The target is a RidA family protein from Actinomycetes: MSRRSIEIPGLHHGKAPIPQASLVGPLLVSSGINGLDPDSGTVPETVDGQVSLIFSNIGRILEAAGGAVGDIAKLTFFVRDRAARAVIDPHWVAMFPDAASRPARHTLEQPLADPLLIQCELIAYVAAL

The starting antibody Fv, with its heavy (HC) and light (LC) chains each numbered sequentially, is: VH: EVQLVQSGAEVKKPGSSVKVSCKASGGTFSNMIISWVRQAPGQGLEWMGVIISSSGYTNYAQKFQGRVTITADESTSTAYMELSSLRSEDTAVYYCARERYRSYLLDYWGQGTLVTVSS VL: NFMLTQPHSVSESPGKTVTISCTRSSGSIGFEFVQWYQQRPGSAPTTVIYEDKNRPSGVPDRFSGSIDSSSNSASLTISGLKTEDEADYYCQSYDSDDDIIVFGGGTKLTVL

Computed backbone of the complex, before any changes:
């Protein structure tokens, strides 16, 4: 079973040798997912703007891996301030509307380099693979 | 689409200061990272410094340290570059440009502001 | 910190291919992204290649970028040269040690 790096144009960690995600068979595990707009190359000032882009970027990662939202097993959020949890909630409910079929979720408080207010990691099992 | 519109050309005497403005539109200014680049007549591009609009963080090229001040006014969506103690070799076109996060691409440029330093 | 060295000028005939080099003086060219800008007289620079090899929307696919670790250089290649390609071209990278942007000296492309 070989490992495949997932790269998405405009979503990067600079030139650090880190792919956006790694796929080992059906197991998809992301690196840090930032609220970065891959088209404009900007990070929004607000936590809501960054959360919105994180959820869009999750979609991009899944598409690049041949997966879907239903394949997500866990999202982990890293936040400067725990108040961000309330900002995550509406995006979370929009992506996972069925309360009986939501992934695991955990939020950790930690320092993030400017301008990041929030970062996400994803674990998914891509059933179609 | 982001647009950066700079203030008009200026003629300055040696020893004076110039302050060039760069007004942003078509995007959210508080999300922007703005670099300043100059180009002397017949010469190449020379990076001067950067500001992150949201935090006010600045960094300057060593050559300009102590003479350049870059600021941002979020209420007017405008960045400024002030260069003091002007000399004739400071005659150049001064550009502002928006910088993409972590790639350092300057993807949108202002039209340029000619500053002429003559006695 | 480091310098990026470009040839001062290059020339080639319409329909041919030209390559403009950008050599990094110290540290690896691969440490940071390389961008390429086109500048016509009286105008601001515009991007033709970003993040080593990507083309912005609207830039023809005859423009390409590459990195050569063995010569510690980046290259801009323009195939099928047209007279409108006549311009100055600058490479650009980033010095993470000093947190500064570094430009190459620029290359004047003449299409004869």

All structures and outcomes described here are computed predictions, not laboratory measurements.

## Candidate 1: HC R100->G

The first mutation removes the side chain of HC R100 in CDR-H3. This arginine hydrogen-bonds to the target backbone at P38, D39 and S40 and rests against G41. The predicted effect is strongly negative, so the starting design remains the running best. The variant cannot be placed reliably on the target, which suggests that arginine's long reach and hydrogen-bond donors anchor the antibody to this loop.

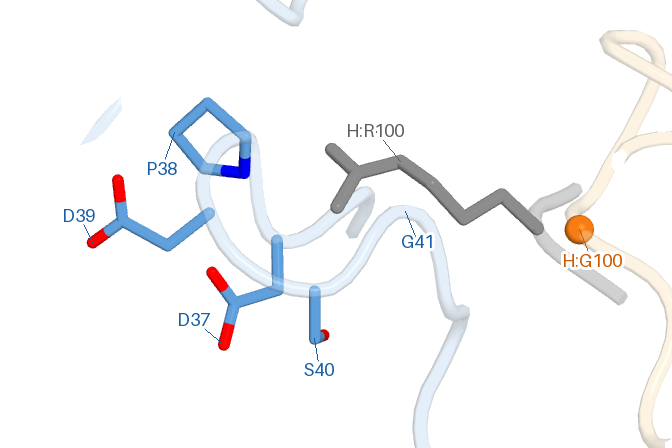
HC R100->G, with the old side chain in gray, the new residue in orange and target residues D37 to G41 in blue. Only one of the repeated predictions is pictured each time, with dashes for its possible hydrogen bonds; the discussion ignores those that don't recur across predictions.

## Candidate 2: HC N31->D

In CDR-H1, HC N31 lies against target P44 and hydrogen-bonds to the backbone of E45. Changing it to aspartate is expected to help, and this candidate becomes the running best. D31 keeps both interactions and also touches target V43. A carboxylate may be a better partner for the backbone than the similarly shaped amide.

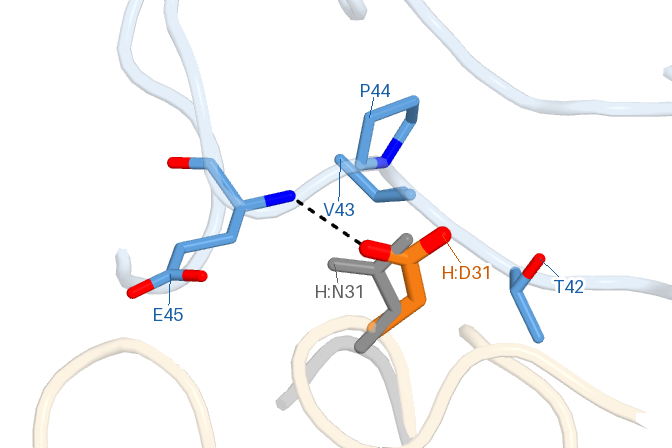
HC N31->D beside target T42, V43, P44 and E45.

## Candidate 3: HC R102->F

Phenylalanine replaces HC R102, a CDR-H3 residue that contacts target H13 and G14 and hydrogen-bonds to the H13 backbone. The calculation disfavors the mutation, and it is dropped. The ring lies against target H12, H13 and G14, but the hydrogen bond is gone. Extra packing apparently does not repay that loss.

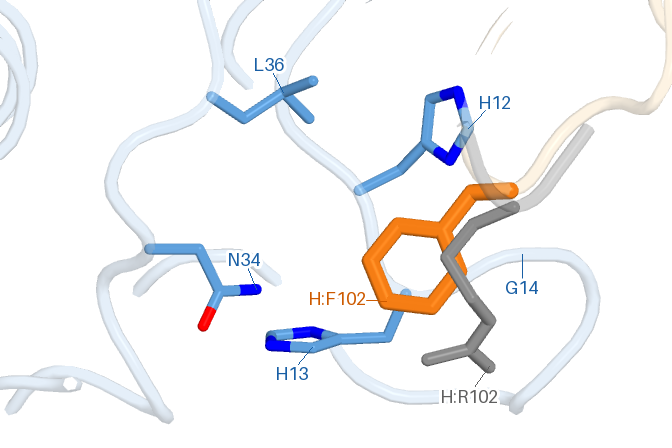
HC R102->F with target H12, H13, G14, N34 and L36.

## Candidate 4: LC F33->W

LC F33 in CDR-L1 sits against target G14 and K15. Enlarging it to tryptophan is expected to help greatly, and the mutation joins the running best. W33 keeps those contacts and extends to target H12, probably because the larger ring covers more of the loop. Elsewhere, HC S55 gains a hydrogen bond to target D114 and the HC Y101 backbone gains one to H12, while the LC E32 backbone loses its bond to K15.

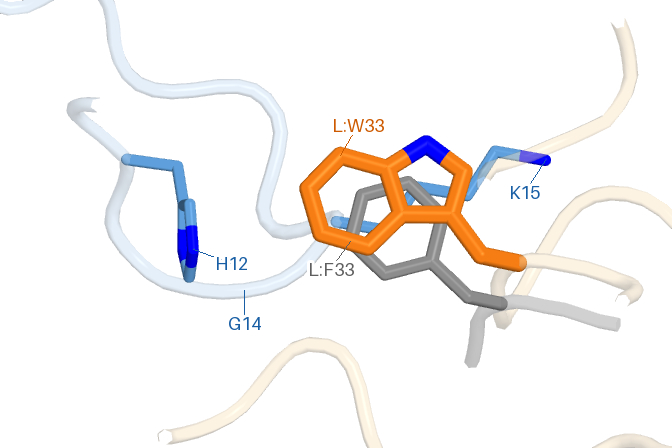
LC F33->W next to target H12, G14 and K15.

## Candidate 5: HC S54->T

This mutation adds a methyl group to HC S54, which touches target E45 from CDR-H2. Its predicted effect is negative, and serine stays. Threonine also touches E45, so the contacts do not explain the difference.

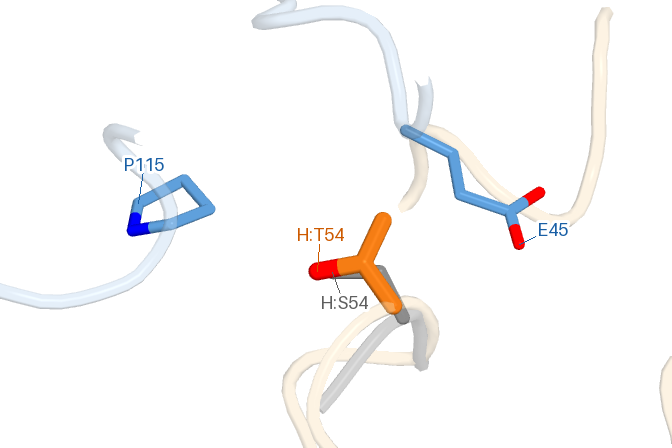
HC S54->T with target E45 and P115.

## Candidate 6: HC R102->Q

In the running best, HC R102 hydrogen-bonds to the backbone of target H13 and leans on G14. Glutamine here is predicted to be about neutral, and arginine is retained. Q102 bonds to the G14 backbone instead. Read alongside the phenylalanine result, this suggests that a hydrogen bond to the loop's backbone matters more than a positive charge.

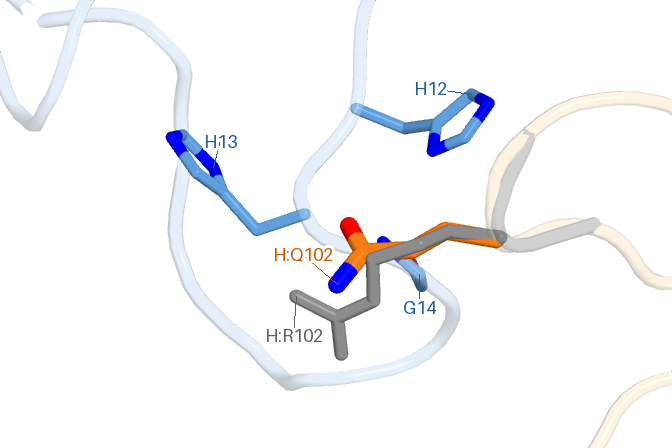
HC R102->Q beside target H12, H13 and G14.

## Candidate 7: HC S30->H

HC S30 in CDR-H1 touches target E45 and forms a hydrogen bond with it. Histidine in its place is expected to hurt and is not carried forward. H30 makes the same kinds of contact, so no lost interaction accounts for the result, though its bulk may be awkward here.

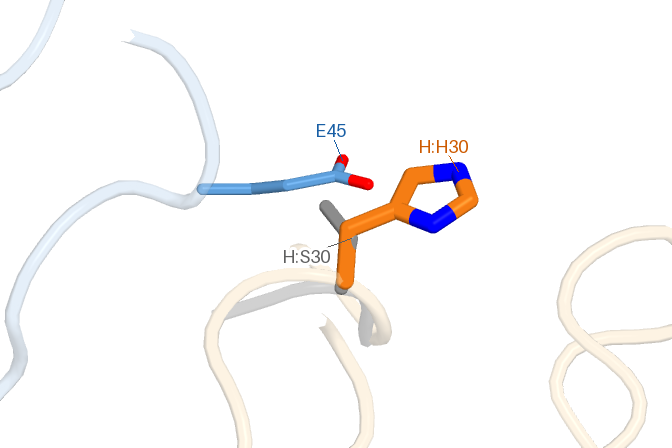
HC S30->H near target E45.

## Candidate 8: HC Y101->N

Asparagine replaces HC Y101 in CDR-H3. The tyrosine nestles among target L36, V43, P115 and L116, while its backbone hydrogen-bonds to H12 and to the backbone of G41. The calculation strongly disfavors this candidate, leaving the running best unchanged. No dependable bound arrangement emerges. A small polar side chain probably cannot cover the hydrophobic patch as the ring does.

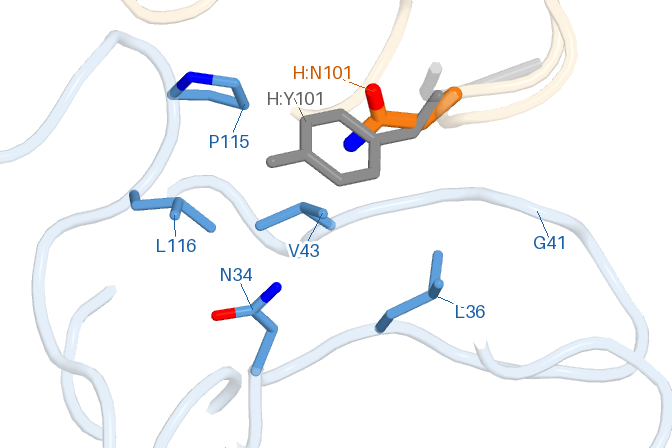
HC Y101->N laid onto the earlier design's pose, with target N34, L36, G41, V43, P115 and L116.

## Candidate 9: HC D31->M

HC D31 contacts target V43 and P44 and hydrogen-bonds to the E45 backbone. With methionine there, the predicted effect is strongly negative, so aspartate is kept. M31 retains only the P44 contact, and the bond from the HC Y101 backbone to target H12 also disappears. The position seems to need a short hydrogen-bond acceptor, which both aspartate and asparagine supply.

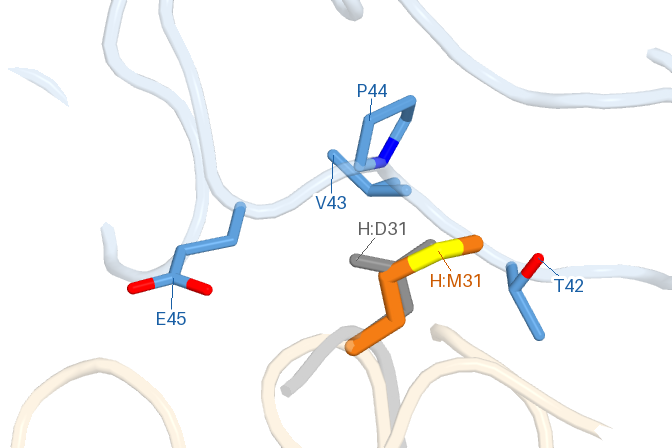
HC D31->M alongside target residues T42 to E45.

## Candidate 10: HC S30->G

Glycine removes the side chain of HC S30, the residue that touches and hydrogen-bonds to target E45. The mutation is favored by the calculation and enters the running best. G30 only grazes E45, and HC D31 now lies close to that residue's like charge, so the contacts offer no clear explanation. With glycine ahead of serine and histidine behind it, small size or backbone freedom may count for more than the hydrogen bond.

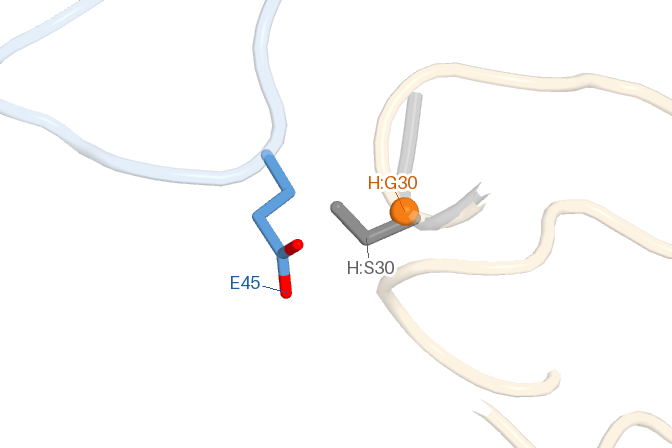
HC S30->G near target E45.

## Candidate 11: LC F31->S

LC F31 in CDR-L1 makes only glancing contact with target K15. Swapping it for serine is expected to make little difference, and the running best stands. Serine is just as marginal to K15, suggesting that the ring contributes little to the interface.

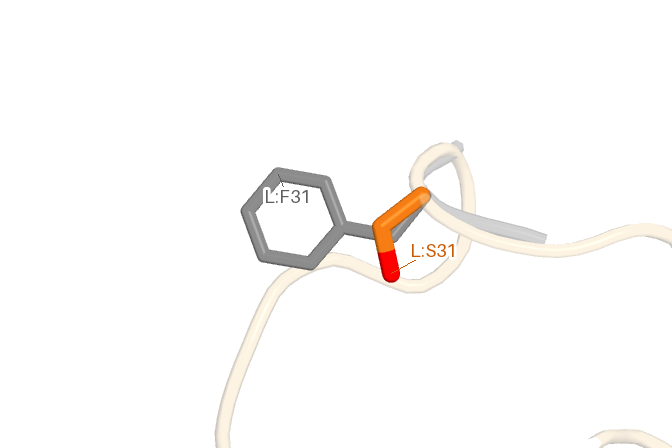
LC F31->S, with no target residue close enough to be drawn.

## Candidate 12: HC S103->N

Asparagine replaces HC S103, a CDR-H3 residue that just brushes target H12. The predicted effect is negative, and the mutation is set aside. N103 has similarly faint contact with H12, leaving the cause unclear.

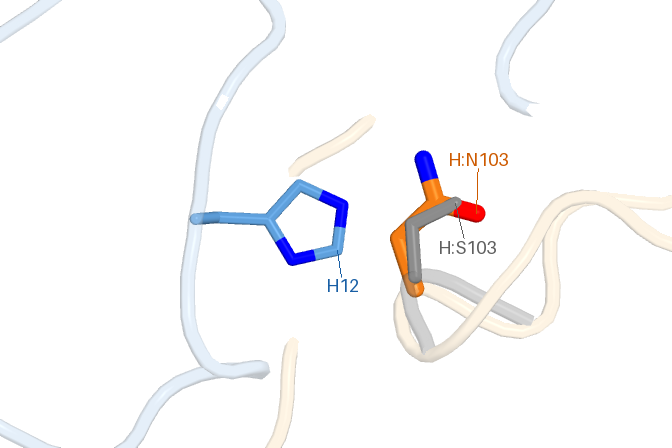
HC S103->N near target H12.

## Candidate 13: LC W33->F

This mutation returns LC W33, which lies against target H12, G14 and K15, to its starting identity. It is expected to hurt, so tryptophan remains. Phenylalanine loses the H12 contact while the LC E32 backbone regains its hydrogen bond to K15. This supports the inference that reaching H12 is worth more than that bond.

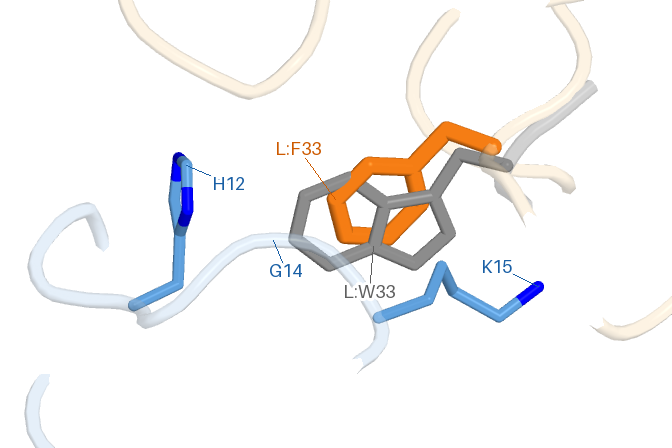
LC W33->F with target H12, G14 and K15.

## Candidate 14: LC W33->A

Alanine removes the whole ring that LC W33 sets against target H12, G14 and K15. The calculation strongly disfavors it, and tryptophan is again kept. A33 has no consistent contact with the target. The order of tryptophan, then phenylalanine, then alanine suggests that this position rewards a broad aromatic surface.

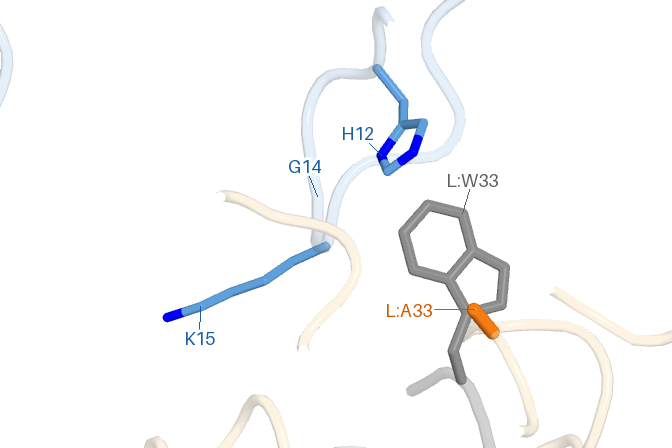
LC W33->A with target H12, G14 and K15.

## Candidate 15: HC M32->F + HC S53->V + HC Y57->K + LC F31->S

Four mutations arrive together. HC M32 in CDR-H1 and HC S53 in CDR-H2 have no lasting contact with the target. HC Y57, also in CDR-H2, only skims target D114, as LC F31 does target K15. The combined predicted effect is positive, and all four are carried forward.

HC K57 now rests against D114, where a positive side chain plausibly suits the acidic residue, although no salt bridge is modelled. HC F32 and V53 still make no stable target contact, and LC S31 remains marginal. The LC mutation is about neutral alone, but the HC mutations are never tested separately, so none can be given the credit.

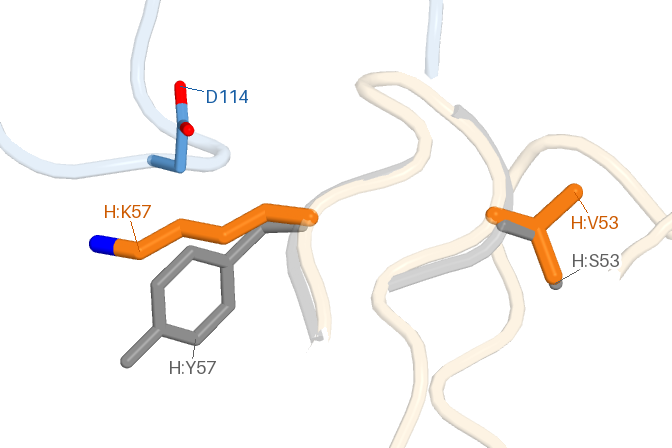
HC Y57->K + HC S53->V, shown with target D114.

## The final design and the target's preferences

Candidate 15 is the best overall, and the calculation strongly favors it over the start. It carries HC S30->G + HC N31->D + HC M32->F + HC S53->V + HC Y57->K + LC F31->S + LC F33->W, and its interface is modelled with confidence.

Its sequence is: VH: EVQLVQSGAEVKKPGSSVKVSCKASGGTFGDFIISWVRQAPGQGLEWMGVIIVSSGKTNYAQKFQGRVTITADESTSTAYMELSSLRSEDTAVYYCARERYRSYLLDYWGQGTLVTVSS VL: NFMLTQPHSVSESPGKTVTISCTRSSGSIGSEWVQWYQQRPGSAPTTVIYEDKNRPSGVPDRFSGSIDSSSNSASLTISGLKTEDEADYYCQSYDSDDDIIVFGGGTKLTVL

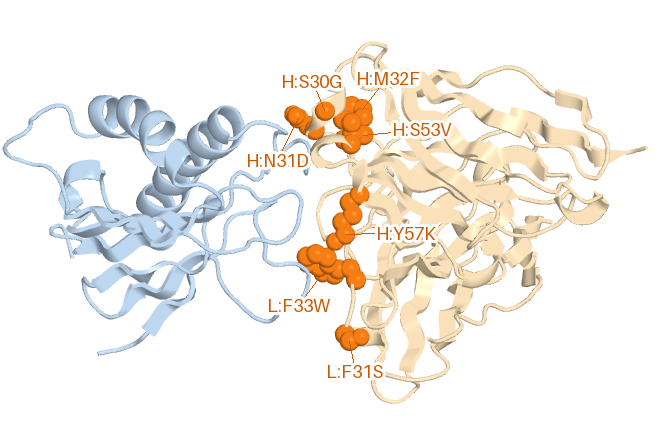
The whole final complex, with the target in pale blue, the antibody in pale orange and side chains that differ from the start as orange spheres.

The target presents a site made of loops, and the predictions favor a binder that pairs polar side chains with their exposed backbone and lays aromatic rings against their surface. CDR-H3 is central. Arginine at HC 100 bonds to the backbone of target D39 and S40, joined at S40 by HC R98, while tyrosine at HC 101 covers target L36, V43, P115 and L116. HC 102 prefers a hydrogen-bond donor, either arginine or glutamine.

Outside CDR-H3, the predictions favor tryptophan at LC 33, spanning target H12, G14 and K15, and aspartate at HC 31, bonding to the target E45 backbone. Glycine is the best residue tried at HC 30. The modelled interface also includes a salt bridge from LC D52 to target K15 and contacts from HC I52, S55 and K57 to target D114, though their individual contributions are untested.

The largest predicted penalties come from shrinking HC R100 to glycine, HC Y101 to asparagine or LC W33 to alanine, and from placing methionine at HC 31. The calculation also argues against phenylalanine at HC 102 and against the larger replacements tried for serine at HC 30, 54 and 103, which add bulk without reaching any new target residue.